The starting design is a nanobody (VHH) that sits against a sulfurtransferase from Gammaproteobacteria, using its three CDR loops and part of its framework. All structures and outcomes described here are computational predictions, untested by experiment.

Target sequence: MQTINRQELEAMNGRENRDFVLINVLPREDFRREHIRTSINIPKACEDFAEQVERVAGSKERNVVLYCANFDCPLSTEAAHKLDEAGFRHVYDYEGGTADWLQNHH

Starting binder sequence: EVQLVESGGGLVQPGGSLTLSCAASGFTVSTARMAWYRQAPGKKRELVAGVLRSGFTVYMDSVKGRFTISRDNAKNSVYLQMNSLRAEDTAVYYCAALLVTRRGRARWYWGQGTLVTVSS

Residues are numbered sequentially along each chain, not by an antibody scheme. The binder gathers R33, A35, L47, L52, V58 and W108 around F71, a loop residue of the target, while its framework Y37 hydrogen-bonds to target D72. In CDR1, R33 also hydrogen-bonds to target T77 and the backbone of F71 and C73, and forms a salt bridge with E95. In CDR2, R53 pairs with the target's D93 and E95. CDR3 lies along a target helix, meeting P74, T77, E78 and H81. Each candidate is made from, and compared with, the best design so far, called the template.

The first candidate carries L52Y, replacing a CDR2 leucine that rests against target F71 and E95. Compared with the template, this mutation produces tighter predicted binding, and it is carried forward. The tyrosine keeps both contacts and also reaches target G96, so its broader ring probably covers this patch more fully. The gain comes even though binder A106 loses contact with target T77 and binder W108 loses a hydrogen bond to the backbone of target D72.

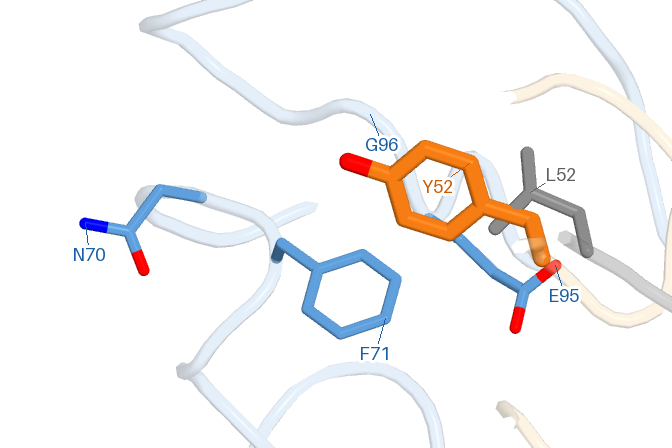
L52Y, with the old side chain in gray, the new one in orange, and target N70, F71, E95 and G96 in blue. Only one of the repeated predictions is pictured each time, with dashes for its possible hydrogen bonds; only those that persist from model to model count as bonds in the text.

S54T and L98R are tried together. S54 in CDR2 only grazes target T3, N5 and E95, while L98 in CDR3 lies against target P74. Carrying both, the binder is predicted to be far weaker than the template. No reliable pose emerges. A long, charged arginine may be a poor partner for the nonpolar proline ring, but this candidate cannot separate the two mutations.

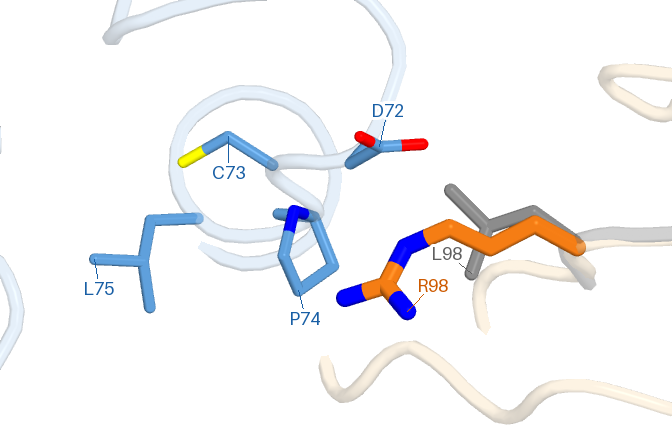
L98R laid onto the template's pose, near target D72, C73, P74 and L75.

Another pair, L98T and G104R, alters the same leucine and a CDR3 glycine that brushes target E78 and H81. Predicted affinity falls steeply, and the binder cannot be placed with confidence. Threonine may offer target P74 too little nonpolar surface, which would fit a preference for leucine in both candidates, although losing the flexible glycine could also distort the loop.

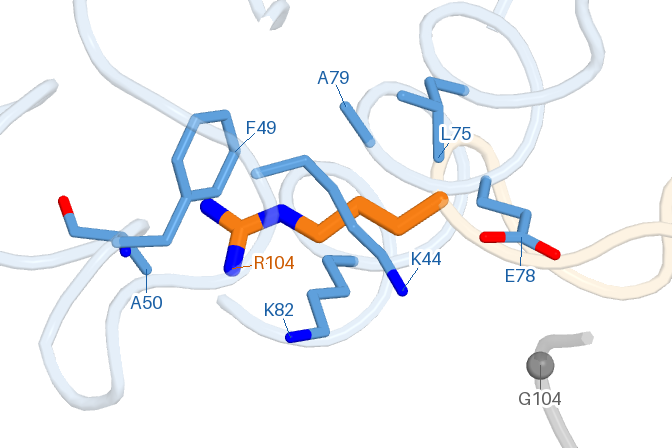
G104R laid onto the template's pose, with target residues including L75, E78, A79 and K82.

R107D reverses the charge of a CDR3 residue that has no lasting contact with the target. It produces predicted binding equivalent to the template's and is not kept. The aspartate also stays clear of the target, which probably explains the tolerance. Binder W108 regains its hydrogen bond to the backbone of target D72, without evident benefit.

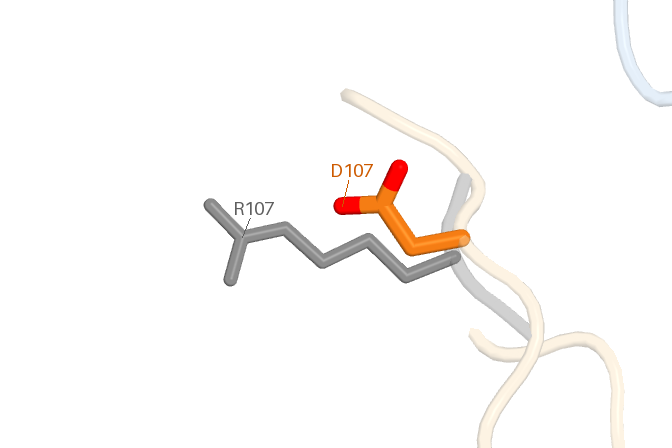
R107D, with no target residue close enough to be drawn.

M34F and Y52F change a CDR1 methionine at the fringe of target F71 and the tyrosine covering target F71, E95 and G96. With these mutations, the binder is expected to be much weaker than the template, and its position is uncertain. Residue 34 usually points into a nanobody's core, where a rigid ring might displace the neighbouring R33. Loss of the tyrosine hydroxyl could contribute too, although the original leucine supports a pose without one.

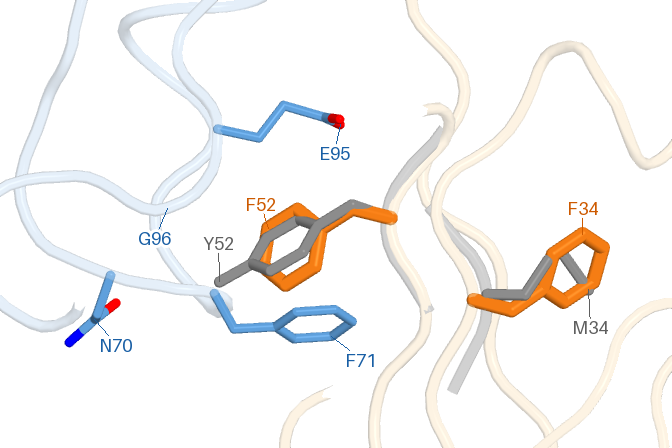
Y52F and M34F laid onto the template's pose, with target N70, F71, E95 and G96.

R105S shortens a CDR3 arginine that only skims target E78. Predicted affinity stays level, and the template is unchanged. Serine makes the same marginal contact, suggesting that the arginine gains little from the nearby opposite charge.

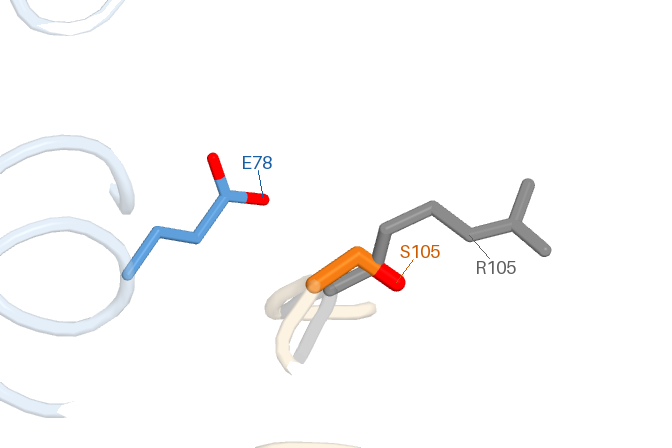
R105S beside target E78.

V100L lengthens a CDR3 side chain that, in the template, sits against T77 and H81 of the target helix. The mutation produces tighter computed binding and joins L52Y in the template. Leucine retains these contacts and extends to target E78. Its extra carbon plausibly fills space along the helix that the shorter valine leaves open.

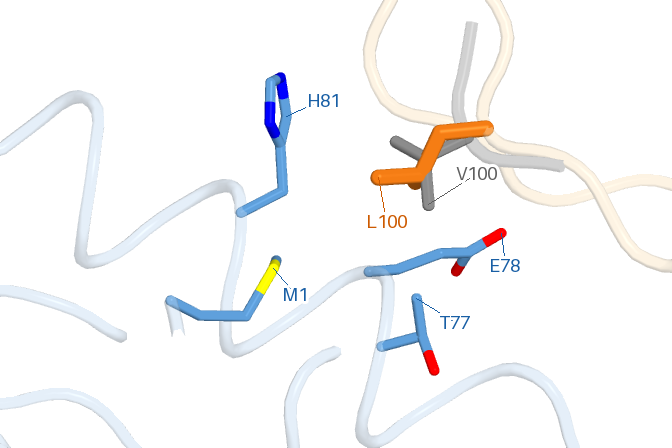
V100L with target M1, T77, E78 and H81.

Y52W and V58L enlarge two CDR2 residues that both lie against target F71, with Y52 also meeting E95 and G96. Carrying them, the binder is predicted to be far weaker than the template and has no dependable pose. Adding bulk twice around the same target ring may overcrowd its pocket, though either mutation could be responsible alone.

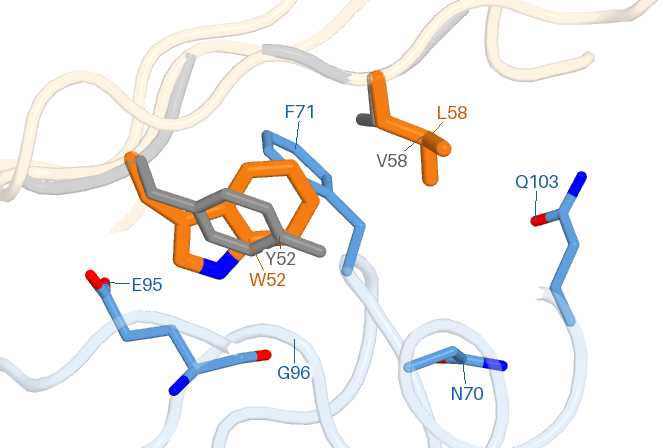
Y52W and V58L laid onto the template's pose, with target N70, F71, E95, G96 and Q103.

R33Q replaces the CDR1 arginine that links the target's F71 and C73 backbone to its T77 and E95 side chains. Modelled affinity drops sharply. Glutamine still touches target F71 and hydrogen-bonds to its backbone, but the bonds to C73 and T77 and the salt bridge with E95 disappear. A shorter, neutral amide seems unable to stand in for the guanidinium group, which carries a positive charge and donates hydrogen bonds in several directions.

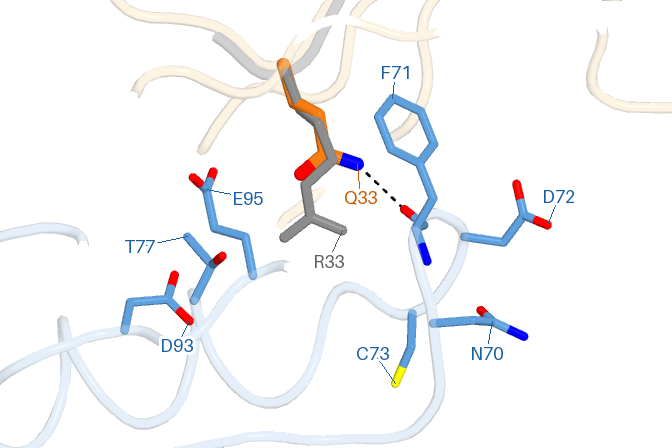
R33Q among target residues including F71, C73, T77 and E95.

W108Q removes the CDR3 tryptophan that flanks target F71. Relative to the template, it produces much looser predicted binding, with no trustworthy pose from which to read new contacts. Because the mutation is made alone, the loss can be assigned to this position. The broad indole probably forms a wall of the pocket around target F71 that a flexible, polar glutamine cannot supply.

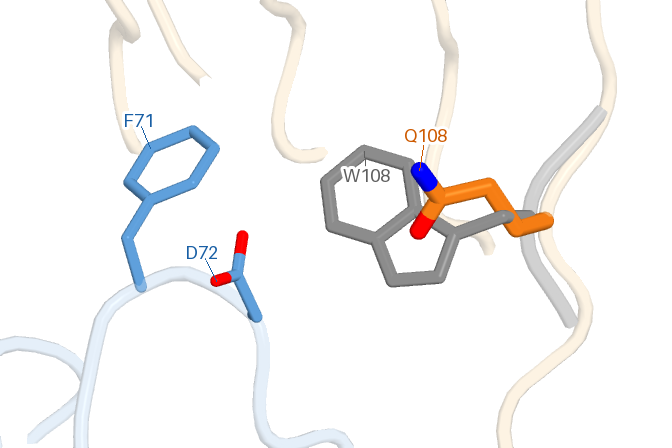
W108Q laid onto the template's pose, beside target F71 and D72.

V51L alters a CDR2 valine that scarcely meets target F71. With leucine here, the binder is expected to be no different in strength from the template, and the mutation is set aside. The new side chain is just as peripheral. Elsewhere, binder F56 gains contact with target N5 and binder L100 loses contact with target E78, shifts that may be minor or may offset each other.

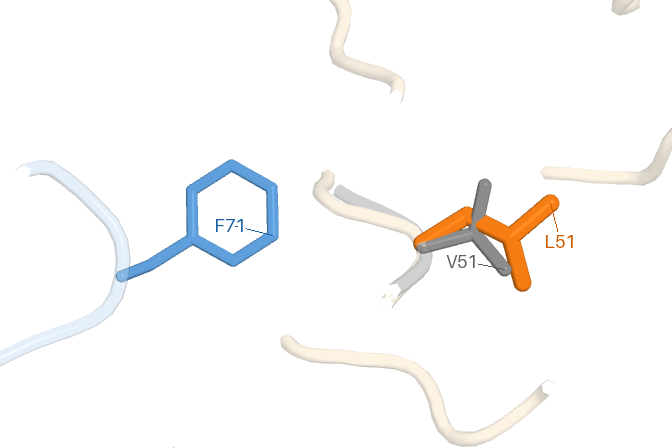
V51L near target F71.

S54T returns, now paired with F56N. In the template these CDR2 residues touch the target only lightly, S54 at T3 and E95, and F56 at R6. Predicted affinity rises, and both mutations enter the template. T54 settles against target T3, I4 and N5, and N56 hydrogen-bonds to target N5, while binder L100 gives up its contact with target E78. The added methyl group and the small polar amide appear to suit the target's N-terminal segment, although neither can be credited alone. Threonine's acceptability here also points to L98R as the likelier cause of the loss in the earlier pairing.

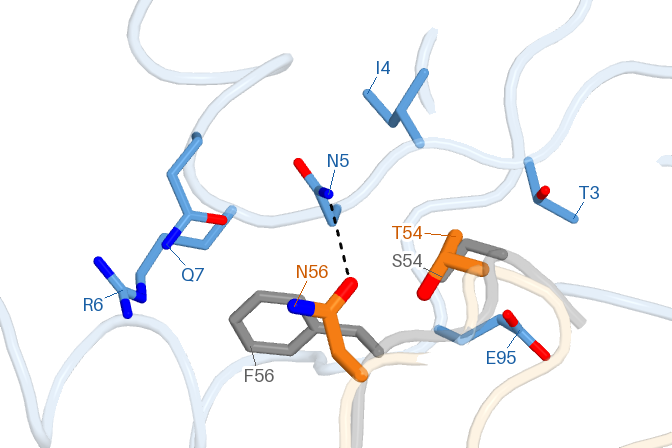
S54T and F56N with target T3, I4, N5, R6, Q7 and E95.

R105S is tried again on this template, where the arginine still only brushes target E78. It produces equivalent predicted binding and is not adopted. Serine again keeps the faint contact, so the changes in CDR2 do not seem to give this position a larger role.

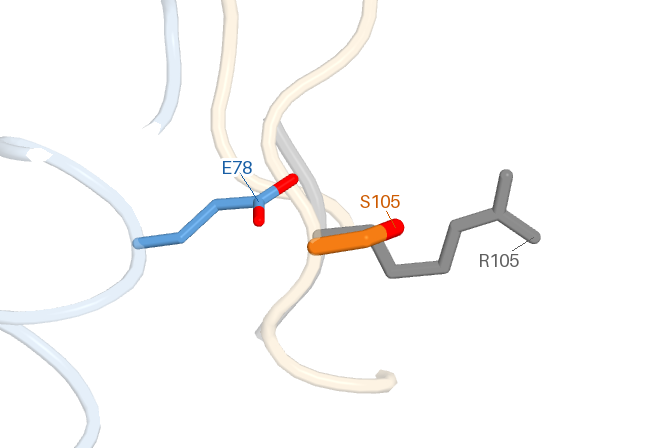
R105S in the updated template, beside target E78.

R102S replaces a CDR3 arginine that makes no consistent contact with the target. Carrying it, the binder is predicted to match the template, which stays as it is. Serine likewise finds no partner, consistent with a position outside the interface.

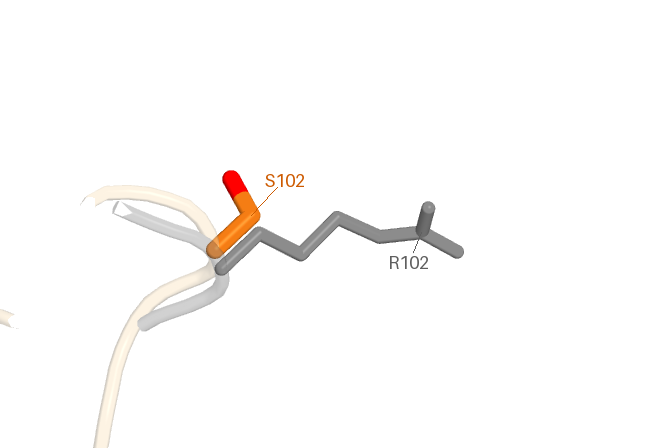
R102S, with no target residue near enough to be shown.

R103S makes the same exchange at the adjacent arginine, which also lacks a steady partner on the target. Computed affinity is flat, and the mutation is not retained. The serine remains unengaged, so a positive charge here apparently adds little.

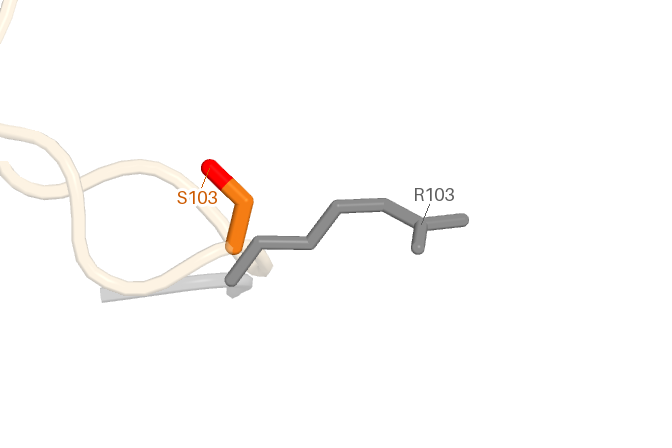
R103S, with no target residue within drawing range.

R102S and R105S are then combined, removing both the free arginine and the one at the edge of target E78. Together they produce predicted binding comparable to the template's, and the template stands. S102 stays off the target and S105 still grazes E78. It therefore seems unlikely that either arginine merely compensates for the other in the single mutants.

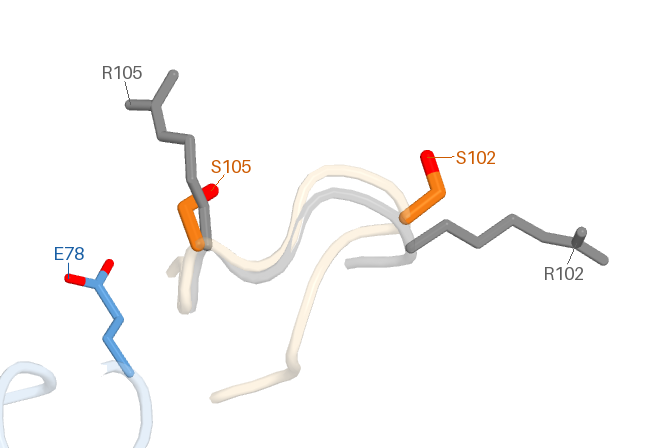
R102S and R105S, with target E78.

R53F puts an aromatic ring in place of the CDR2 arginine that rests on target T3 and E95 and forms salt bridges with D93 and E95. With this mutation, the binder is expected to be far weaker than the template. Phenylalanine keeps the contact with target T3 and the backbone hydrogen bond to E95, but the salt bridges are gone. Binder R33 also stops packing against E95, and new hydrogen bonds from binder T54 to E95 do not make up the loss. The likely cost is an acidic patch deprived of a positive partner.

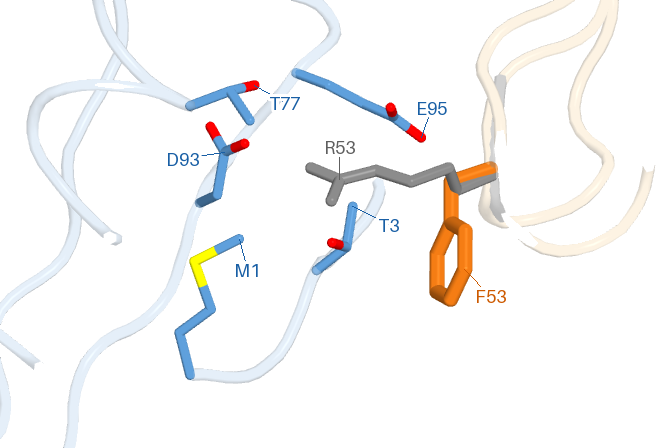
R53F with target M1, T3, T77, D93 and E95.

The best design overall carries L52Y, S54T, F56N and V100L. It is predicted to bind far better than the starting design, and its interface is modelled with confidence.

Final binder sequence: EVQLVESGGGLVQPGGSLTLSCAASGFTVSTARMAWYRQAPGKKRELVAGVYRTGNTVYMDSVKGRFTISRDNAKNSVYLQMNSLRAEDTAVYYCAALLLTRRGRARWYWGQGTLVTVSS

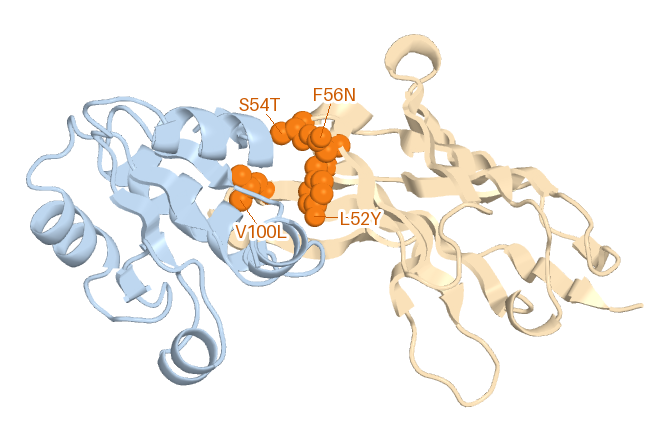
The whole final complex, with the target in pale blue, the binder in pale orange, and the side chains introduced by L52Y, S54T, F56N and V100L as orange spheres.

The predictions favor a binder that encloses target F71 and answers the acidic D93 and E95 with well-placed positive charge. Binder R33, R53 and W108 have the clearest support, since replacing each alone causes a large predicted loss: the first two positions call for arginine's reach and charge, and the third for a large aromatic side chain. Binder A35, L47, Y52 and V58 complete the enclosure, with tyrosine preferred to leucine at 52. Along the target helix, the predictions favor leucine at binder position 100 and, less certainly, at 98. Beside the target's N-terminal segment, they favor binder T54 and N56 as a pair.

The same predictions argue against enlarging binder positions 52 and 58 together, against combining M34F with Y52F, and tentatively against polar or charged residues at 98. The binder's arginines at 102, 103, 105 and 107 accept the replacements tried with little predicted effect, so positive charge appears to matter where it directly engages the target's acidic side chains.